# Mutating a minibinder against a Streptomyces DNA-binding protein

The target, a DNA-binding protein from an unclassified Streptomyces (possibly just one domain): MHTDDQVISIARDMLRTASLHGHKYASDAILAAVAGREAVQGAQATVFTSDTDDMNQLLEGHSVRIEKI

The starting design, a 94-residue minibinder: QILLANFPSSPPLSEQDVLNYLDELEDLYVRLVSNPALKRLIRRNIRRLKRKIRRYFRERGDSDEVTNAAAILEIDDDGKSIEALSFVAVRPAN

Computed backbone of the complex, before any changes:
Amino acid sequence: MHTDDQVISIARDMLRTASLHGHKYASDAILAAVAGREAVQGAQATVFTSDTDDMNQLLEGHSVRIEKI
Amino acid sequence: QILLANFPSSPPLSEQDVLNYLDELEDLYVRLVSNPALKRLIRRNIRRLKRKIRRYFRERGDSDEVTNAAAILEIDDDGKSIEALSFVAVRPAN
């Protein structure tokens, strides 16, 4: 299964676009990439998060619903 | 510290399946930290997330089943607080 490579590539692009740097954003970006990829394929992705600021930056321009826990 | 949970690709998940998954995540995350106050914060955040999930399944016009789910827990470097808990749920387009 090689879907992890595509998700990682999308995550890197999201981090670059959002100007987020450092290791602490990598897992946020991977989760955002999963959601963003699903949305591009037409699925309904919702991200529930305690910190909406980072997710809003990563998912800007994507049709992903973000809800605060 | 970043605690990443598996991203299941299992068959569609019902509300109860997602709630059971969140109970398993709680147990996993609570066992990975030693600070009792942090264990309490994790349980509180999972409880809040479960309430949001129950509301999510009650929404009209949405699928009854979730086709993908994933979770991330981020803990600060001191191990004293949760920097972020995030959970993604995916439903098919209809």

The site centres on a target strand, Q44 to T49. Binder strand 3 pairs with it through backbone hydrogen bonds, so its side chains alternate between two faces. On one, binder strand 2 meets the helical surface carrying target S27, D28, L31, A35 and E38. On the other, binder helix 2 covers target F48 and I69.

All structures and binding effects here come from computer prediction, not from bench experiments. Each mutant is made from, and compared with, the reference: the best design so far, initially the starting one.

## 1. I2L

I2L, in binder strand 1, reduces predicted binding. Isoleucine and leucine both rest against target S27, so the contacts don't explain the loss. Isoleucine's β-branched shape generally suits strands better, which may matter here.

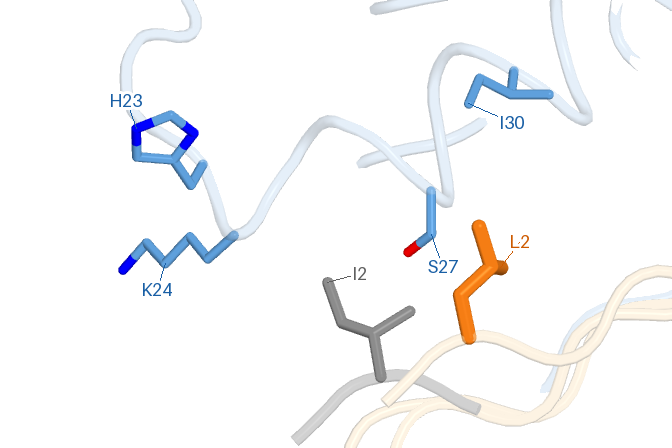
I2L near target H23, K24 and S27, with the old side chain gray, the new one orange and target residues blue. Only one of the repeated predictions is pictured each time, with dashes for its possible hydrogen bonds; the text goes by what most predictions agree on, which may be fewer bonds.

## 2. L49F

With L49F in binder helix 2, predicted binding is greatly reduced. The leucine sits against target F48 and I69, whereas the mutant has no reliable docked position. Phenylalanine is also hydrophobic, but its rigid ring is probably too bulky for this space.

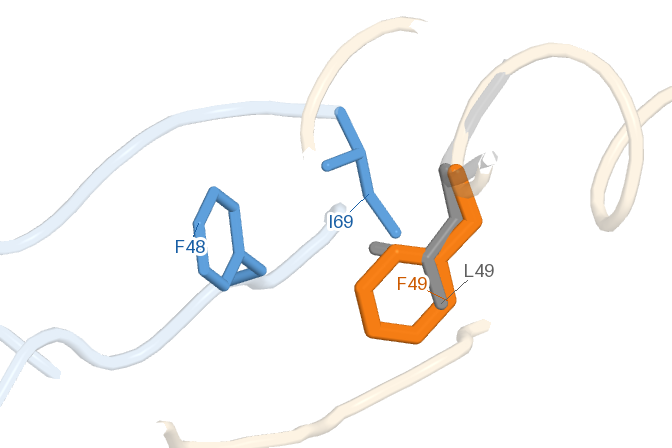
L49F beside target F48 and I69.

## 3. A89T

The strand 3 mutation A89T sharply reduces predicted binding. The backbone hydrogen bond to target T46 survives, and no contact change accounts for the drop. One possibility is that a branched, polar side chain fits poorly where the strands meet.

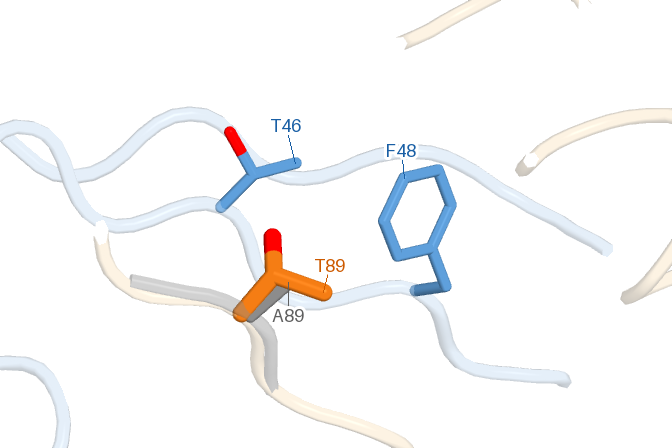
A89T with target T46 and F48.

## 4. L85Y

Predicted binding is much reduced by L85Y, also in strand 3. Binder L85 hydrogen-bonds to target S50 through its backbone and lies against target I69. With tyrosine, the complex cannot be placed with confidence. The larger ring may push this end of the strand out of position.

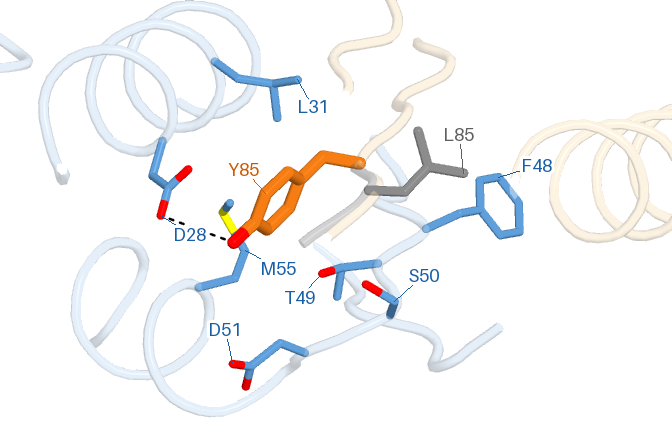
L85Y among target F48, T49, S50 and D51.

## 5. V88N

For V88N, predicted binding is severely reduced. This valine, midway along strand 3, nestles among target L31, A35 and V47, and the mutant yields no dependable binding mode. Asparagine's amide needs hydrogen-bond partners, which those nonpolar side chains cannot supply, so burying it is probably costly.

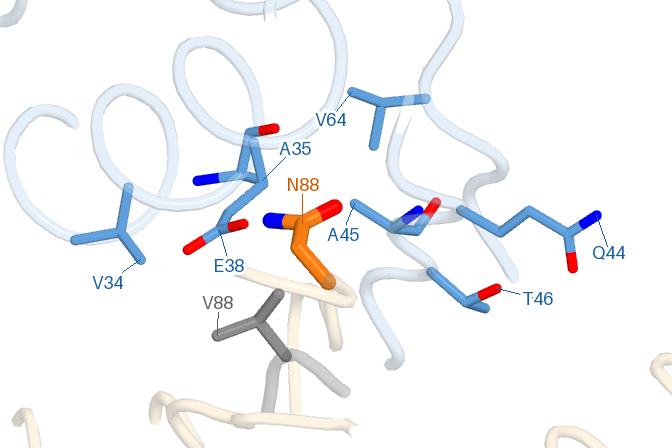
V88N, overlaid on the earlier design's pose, near target V34, A35 and E38.

## 6. L49W

L49W leaves predicted binding heavily reduced. Leucine's fit against target F48 and I69 gives way to an uncertain placement of the binder. Both aromatic replacements at this helix position behave alike, which suggests that size is limiting.

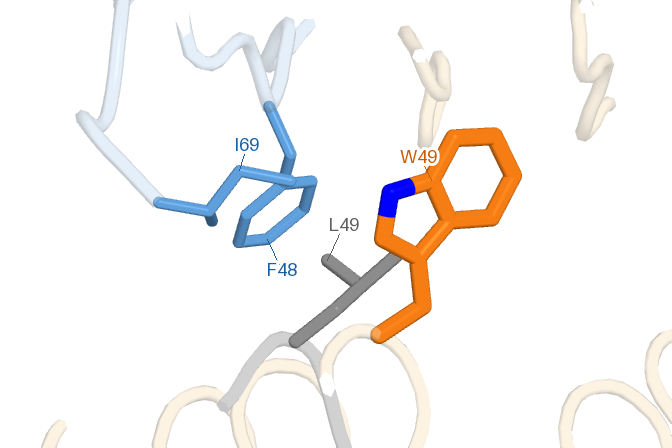
L49W next to target F48 and I69.

## 7. A84S

A84S, in strand 3, improves predicted binding. The alanine only grazes target S50 and D51; serine does the same and also brushes target D28. A small hydroxyl plausibly suits this polar, acidic corner, although such light contacts don't establish the cause. This mutant becomes the reference.

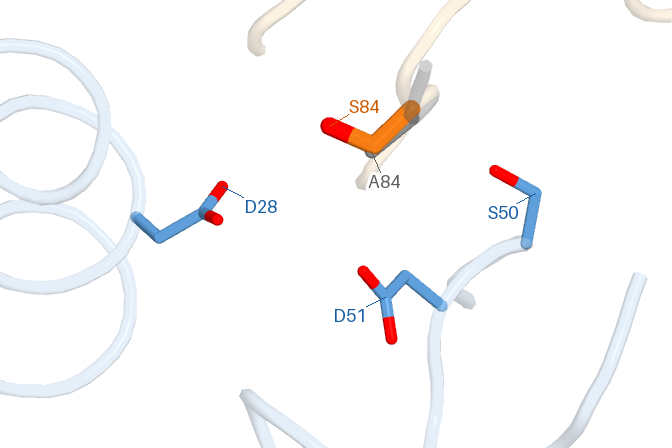
A84S near target D28, S50 and D51.

## 8. S86K

Predicted binding is reduced with S86K. The strand 3 serine touches target L31 and T49 and hydrogen-bonds to T49. Lysine still touches T49, reaches target M55 and forms a salt bridge with target D28, but gives up the hydrogen bond and the L31 contact. Apparently the charge pair does not compensate for losing a compact, well-placed hydroxyl.

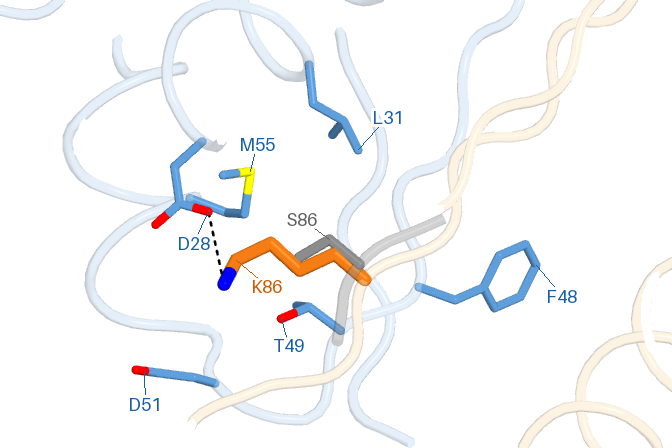
S86K among target D28, L31, T49 and M55.

## 9. V88H

V88H brings a large reduction in predicted binding. Valine's packing with target L31, A35 and V47 is replaced by no trustworthy arrangement. Histidine is bigger and, like asparagine, polar, so both results point to a pocket that prefers a compact hydrocarbon.

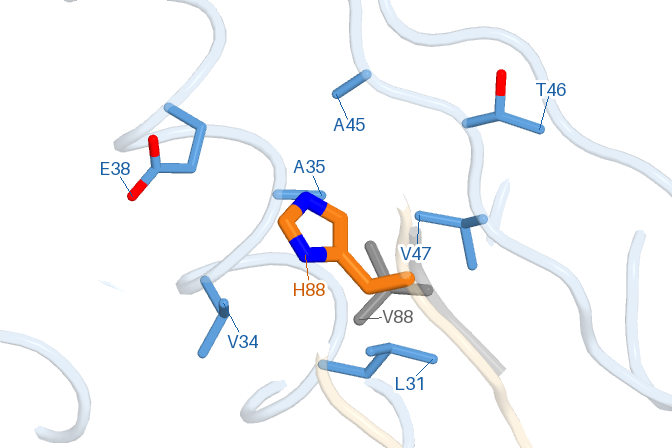
V88H facing target L31, A35 and V47.

## 10. A93F

In the binder's C-terminal loop, A93F reduces predicted binding. Alanine sits close against target G42, while phenylalanine only skims target G42, A43 and Q44. Glycine has no side chain, so a methyl group can approach its backbone closely; the ring seems to find no equally snug seat.

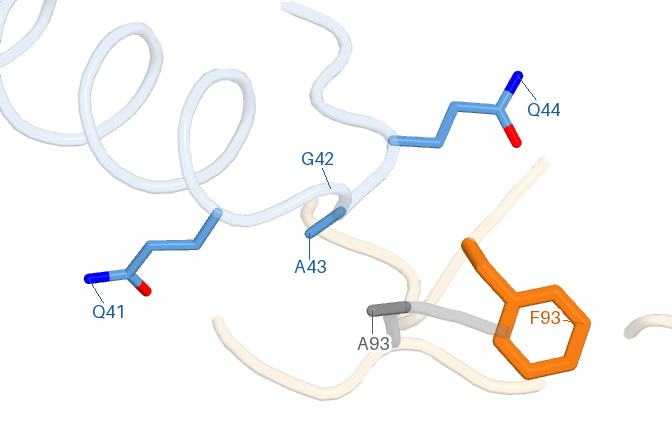
A93F beside target G42, A43 and Q44.

## 11. K52F

The helix 2 mutation K52F reduces predicted binding substantially. In the reference, lysine lies against target F48. Phenylalanine keeps that contact and adds target I69, while binder A70 picks up target M1. These gains don't explain the result, though lysine's flexible chain may cover F48 more comfortably while keeping its charged tip in water.

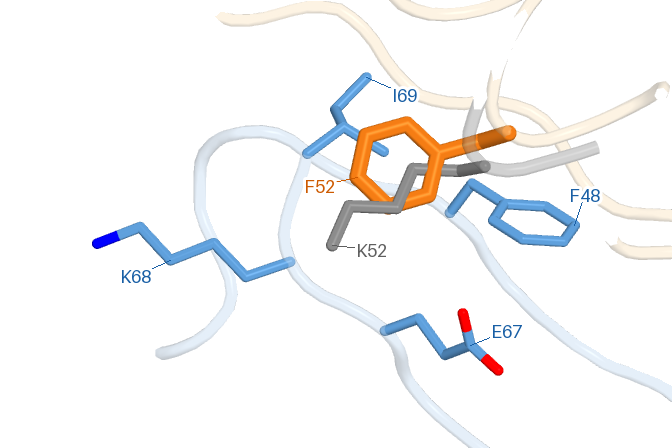
K52F with target F48 and I69.

## 12. P92W

Predicted binding is strongly reduced by P92W, just beyond strand 3. Proline has only a glancing contact with target A43, yet the tryptophan mutant lacks a convincing docked structure. Proline may help by restraining the backbone, or tryptophan may simply be too large.

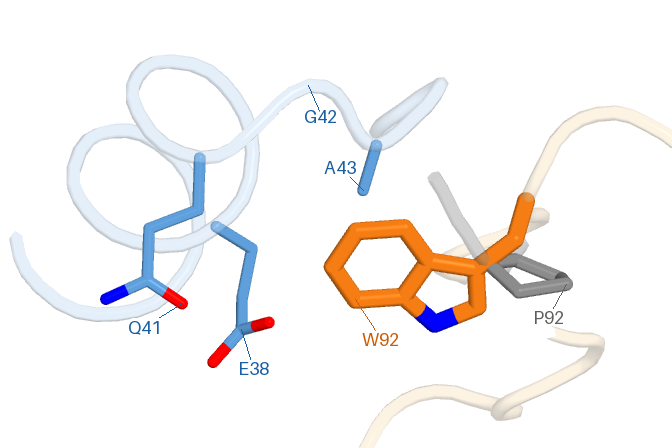
P92W near target Q41, G42 and A43.

## 13. I72S

With I72S in strand 2, predicted binding is improved. Isoleucine contacts target S27 and L31, and serine keeps only S27. Elsewhere, binder S86 gains a hydrogen bond to target D28, binder E74 no longer sits close to that like-charged aspartate, and binder L85 loses contact with target I69.

The smaller side chain may let the binder settle more favorably around D28, outweighing the lost hydrophobic packing. The reference now carries A84S and I72S.

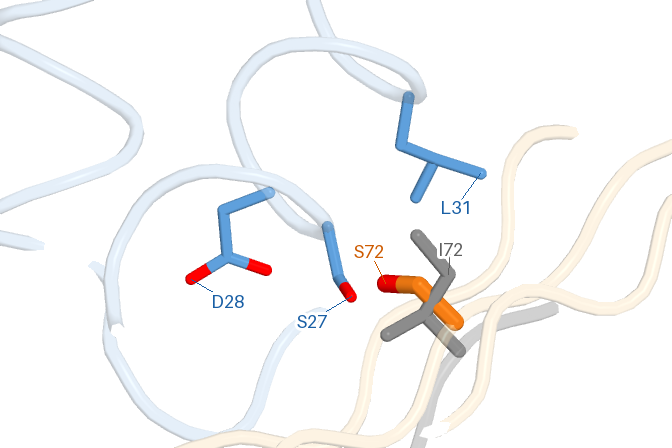
I72S beside target S27, D28 and L31.

## 14. F87V

F87V, in strand 3, greatly reduces predicted binding. Valine keeps the backbone hydrogen bond to target F48 but loses phenylalanine's side-chain packing against it. Among other shifts, binder N68 loses its hydrogen bond to target E38, and binder E74 is again near target D28. Strand pairing alone appears insufficient without the ring against F48.

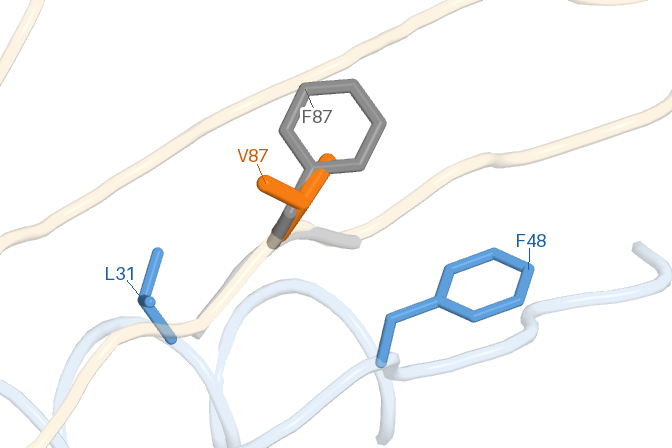
F87V with target L31 and F48.

## 15. A70L

After A70L in strand 2, predicted binding is markedly reduced. Alanine just reaches target L31, and with leucine the binder's position becomes uncertain. A light contact need not mean spare room: the longer side chain probably crowds the target helix or the binder itself.

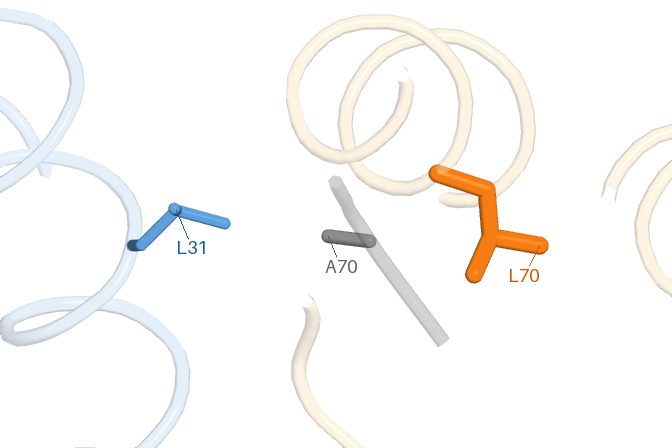
A70L opposite target L31.

## 16. S86V

S86V causes a steep reduction in predicted binding. In this reference the serine hydrogen-bonds to target D28 and T49, which valine's side chain cannot do, and no credible complex emerges. Together with the lysine result, this suggests the position needs something both small and polar.

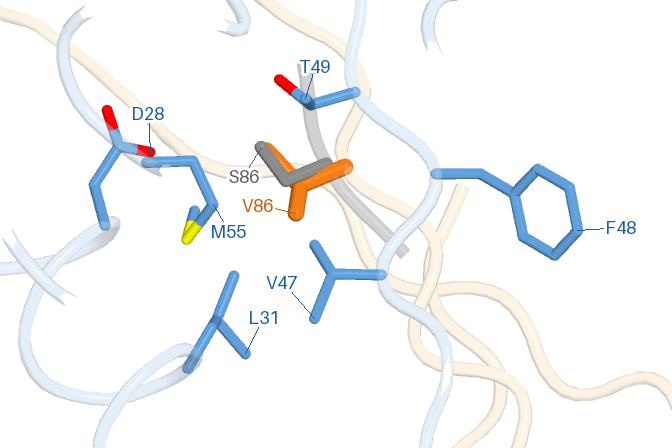
S86V among target D28, L31 and T49.

## 17. V90F

Predicted binding is reduced for V90F, late in strand 3. Valine rests on target E38, and phenylalanine extends that contact to target V34, A35 and A45. Binder Y56 also gains target T46. However, binder V88 loses target A35, and the hydrogen bonds from binder N68 to target E38 and from binder R91 to target Q44 disappear. The ring seems to gain its contacts at its neighbors' expense.

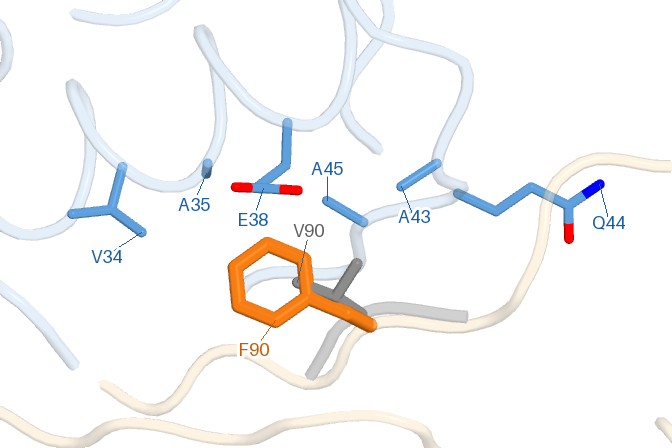
V90F near target V34, A35, E38 and A45.

## 18. A71V

A71V, in strand 2, leaves predicted binding essentially unchanged. Either side chain makes only marginal contact with target L31. Binder L85 regains target I69, while binder I53 loses target F48 and binder R91 loses a hydrogen bond to target Q44. These shifts may offset each other, and the mutation is not carried forward.

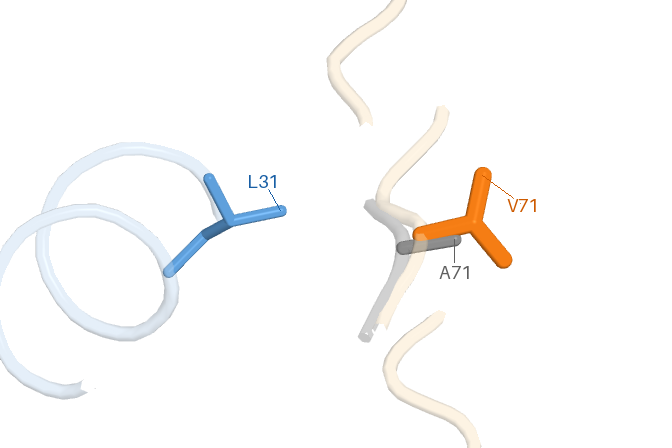
A71V near target L31.

## The resulting design

The best design overall is mutant 13, combining I72S and A84S: QILLANFPSSPPLSEQDVLNYLDELEDLYVRLVSNPALKRLIRRNIRRLKRKIRRYFRERGDSDEVTNAAASLEIDDDGKSIESLSFVAVRPAN

Its predicted binding is greatly improved over the start, and its interface is modelled with confidence. In this structure, binder S84 and S86 both hydrogen-bond to target D28.

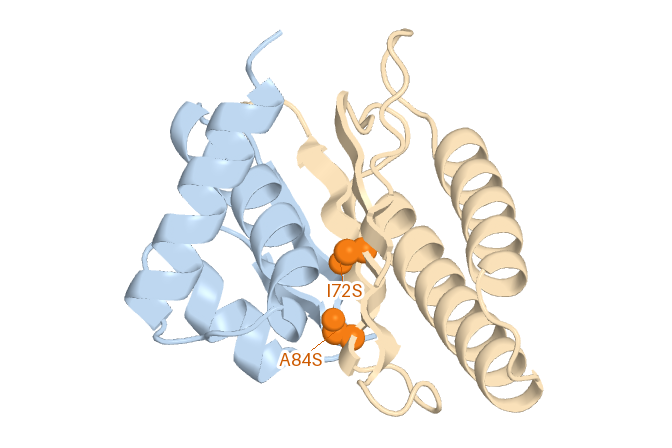
The final complex, with the target pale blue, the binder pale orange and the side chains at binder positions 72 and 84 as orange spheres.

## What this target wants from a binder

The predictions favor a paired strand, with binder L85, F87, A89 and R91 making backbone hydrogen bonds to target S50, F48, T46 and Q44. Side chains matter even where that pairing survives: alanine is preferred to threonine at binder position 89, and phenylalanine to valine at 87.

The hydrophobic patches favor a close fit. Target L31, A35 and V47 suit the compact, nonpolar binder V88. Target F48 suits the ring of binder F87, alongside helix residues L49, K52, I53 and Y56, with L49 and K52 also covering target I69.

Around target S27, D28 and T49, the predictions favor small polar side chains, with serine at binder positions 72, 84 and 86. Keeping the acidic binder E74 away from target D28 may also help.

They disfavor polar replacements at binder position 88, lysine or valine at 86, leucine at 2 and 70, and aromatic rings at 49, 52, 85, 90, 92 and 93. On this surface, added bulk tends to reduce predicted binding, even when it brings new contacts.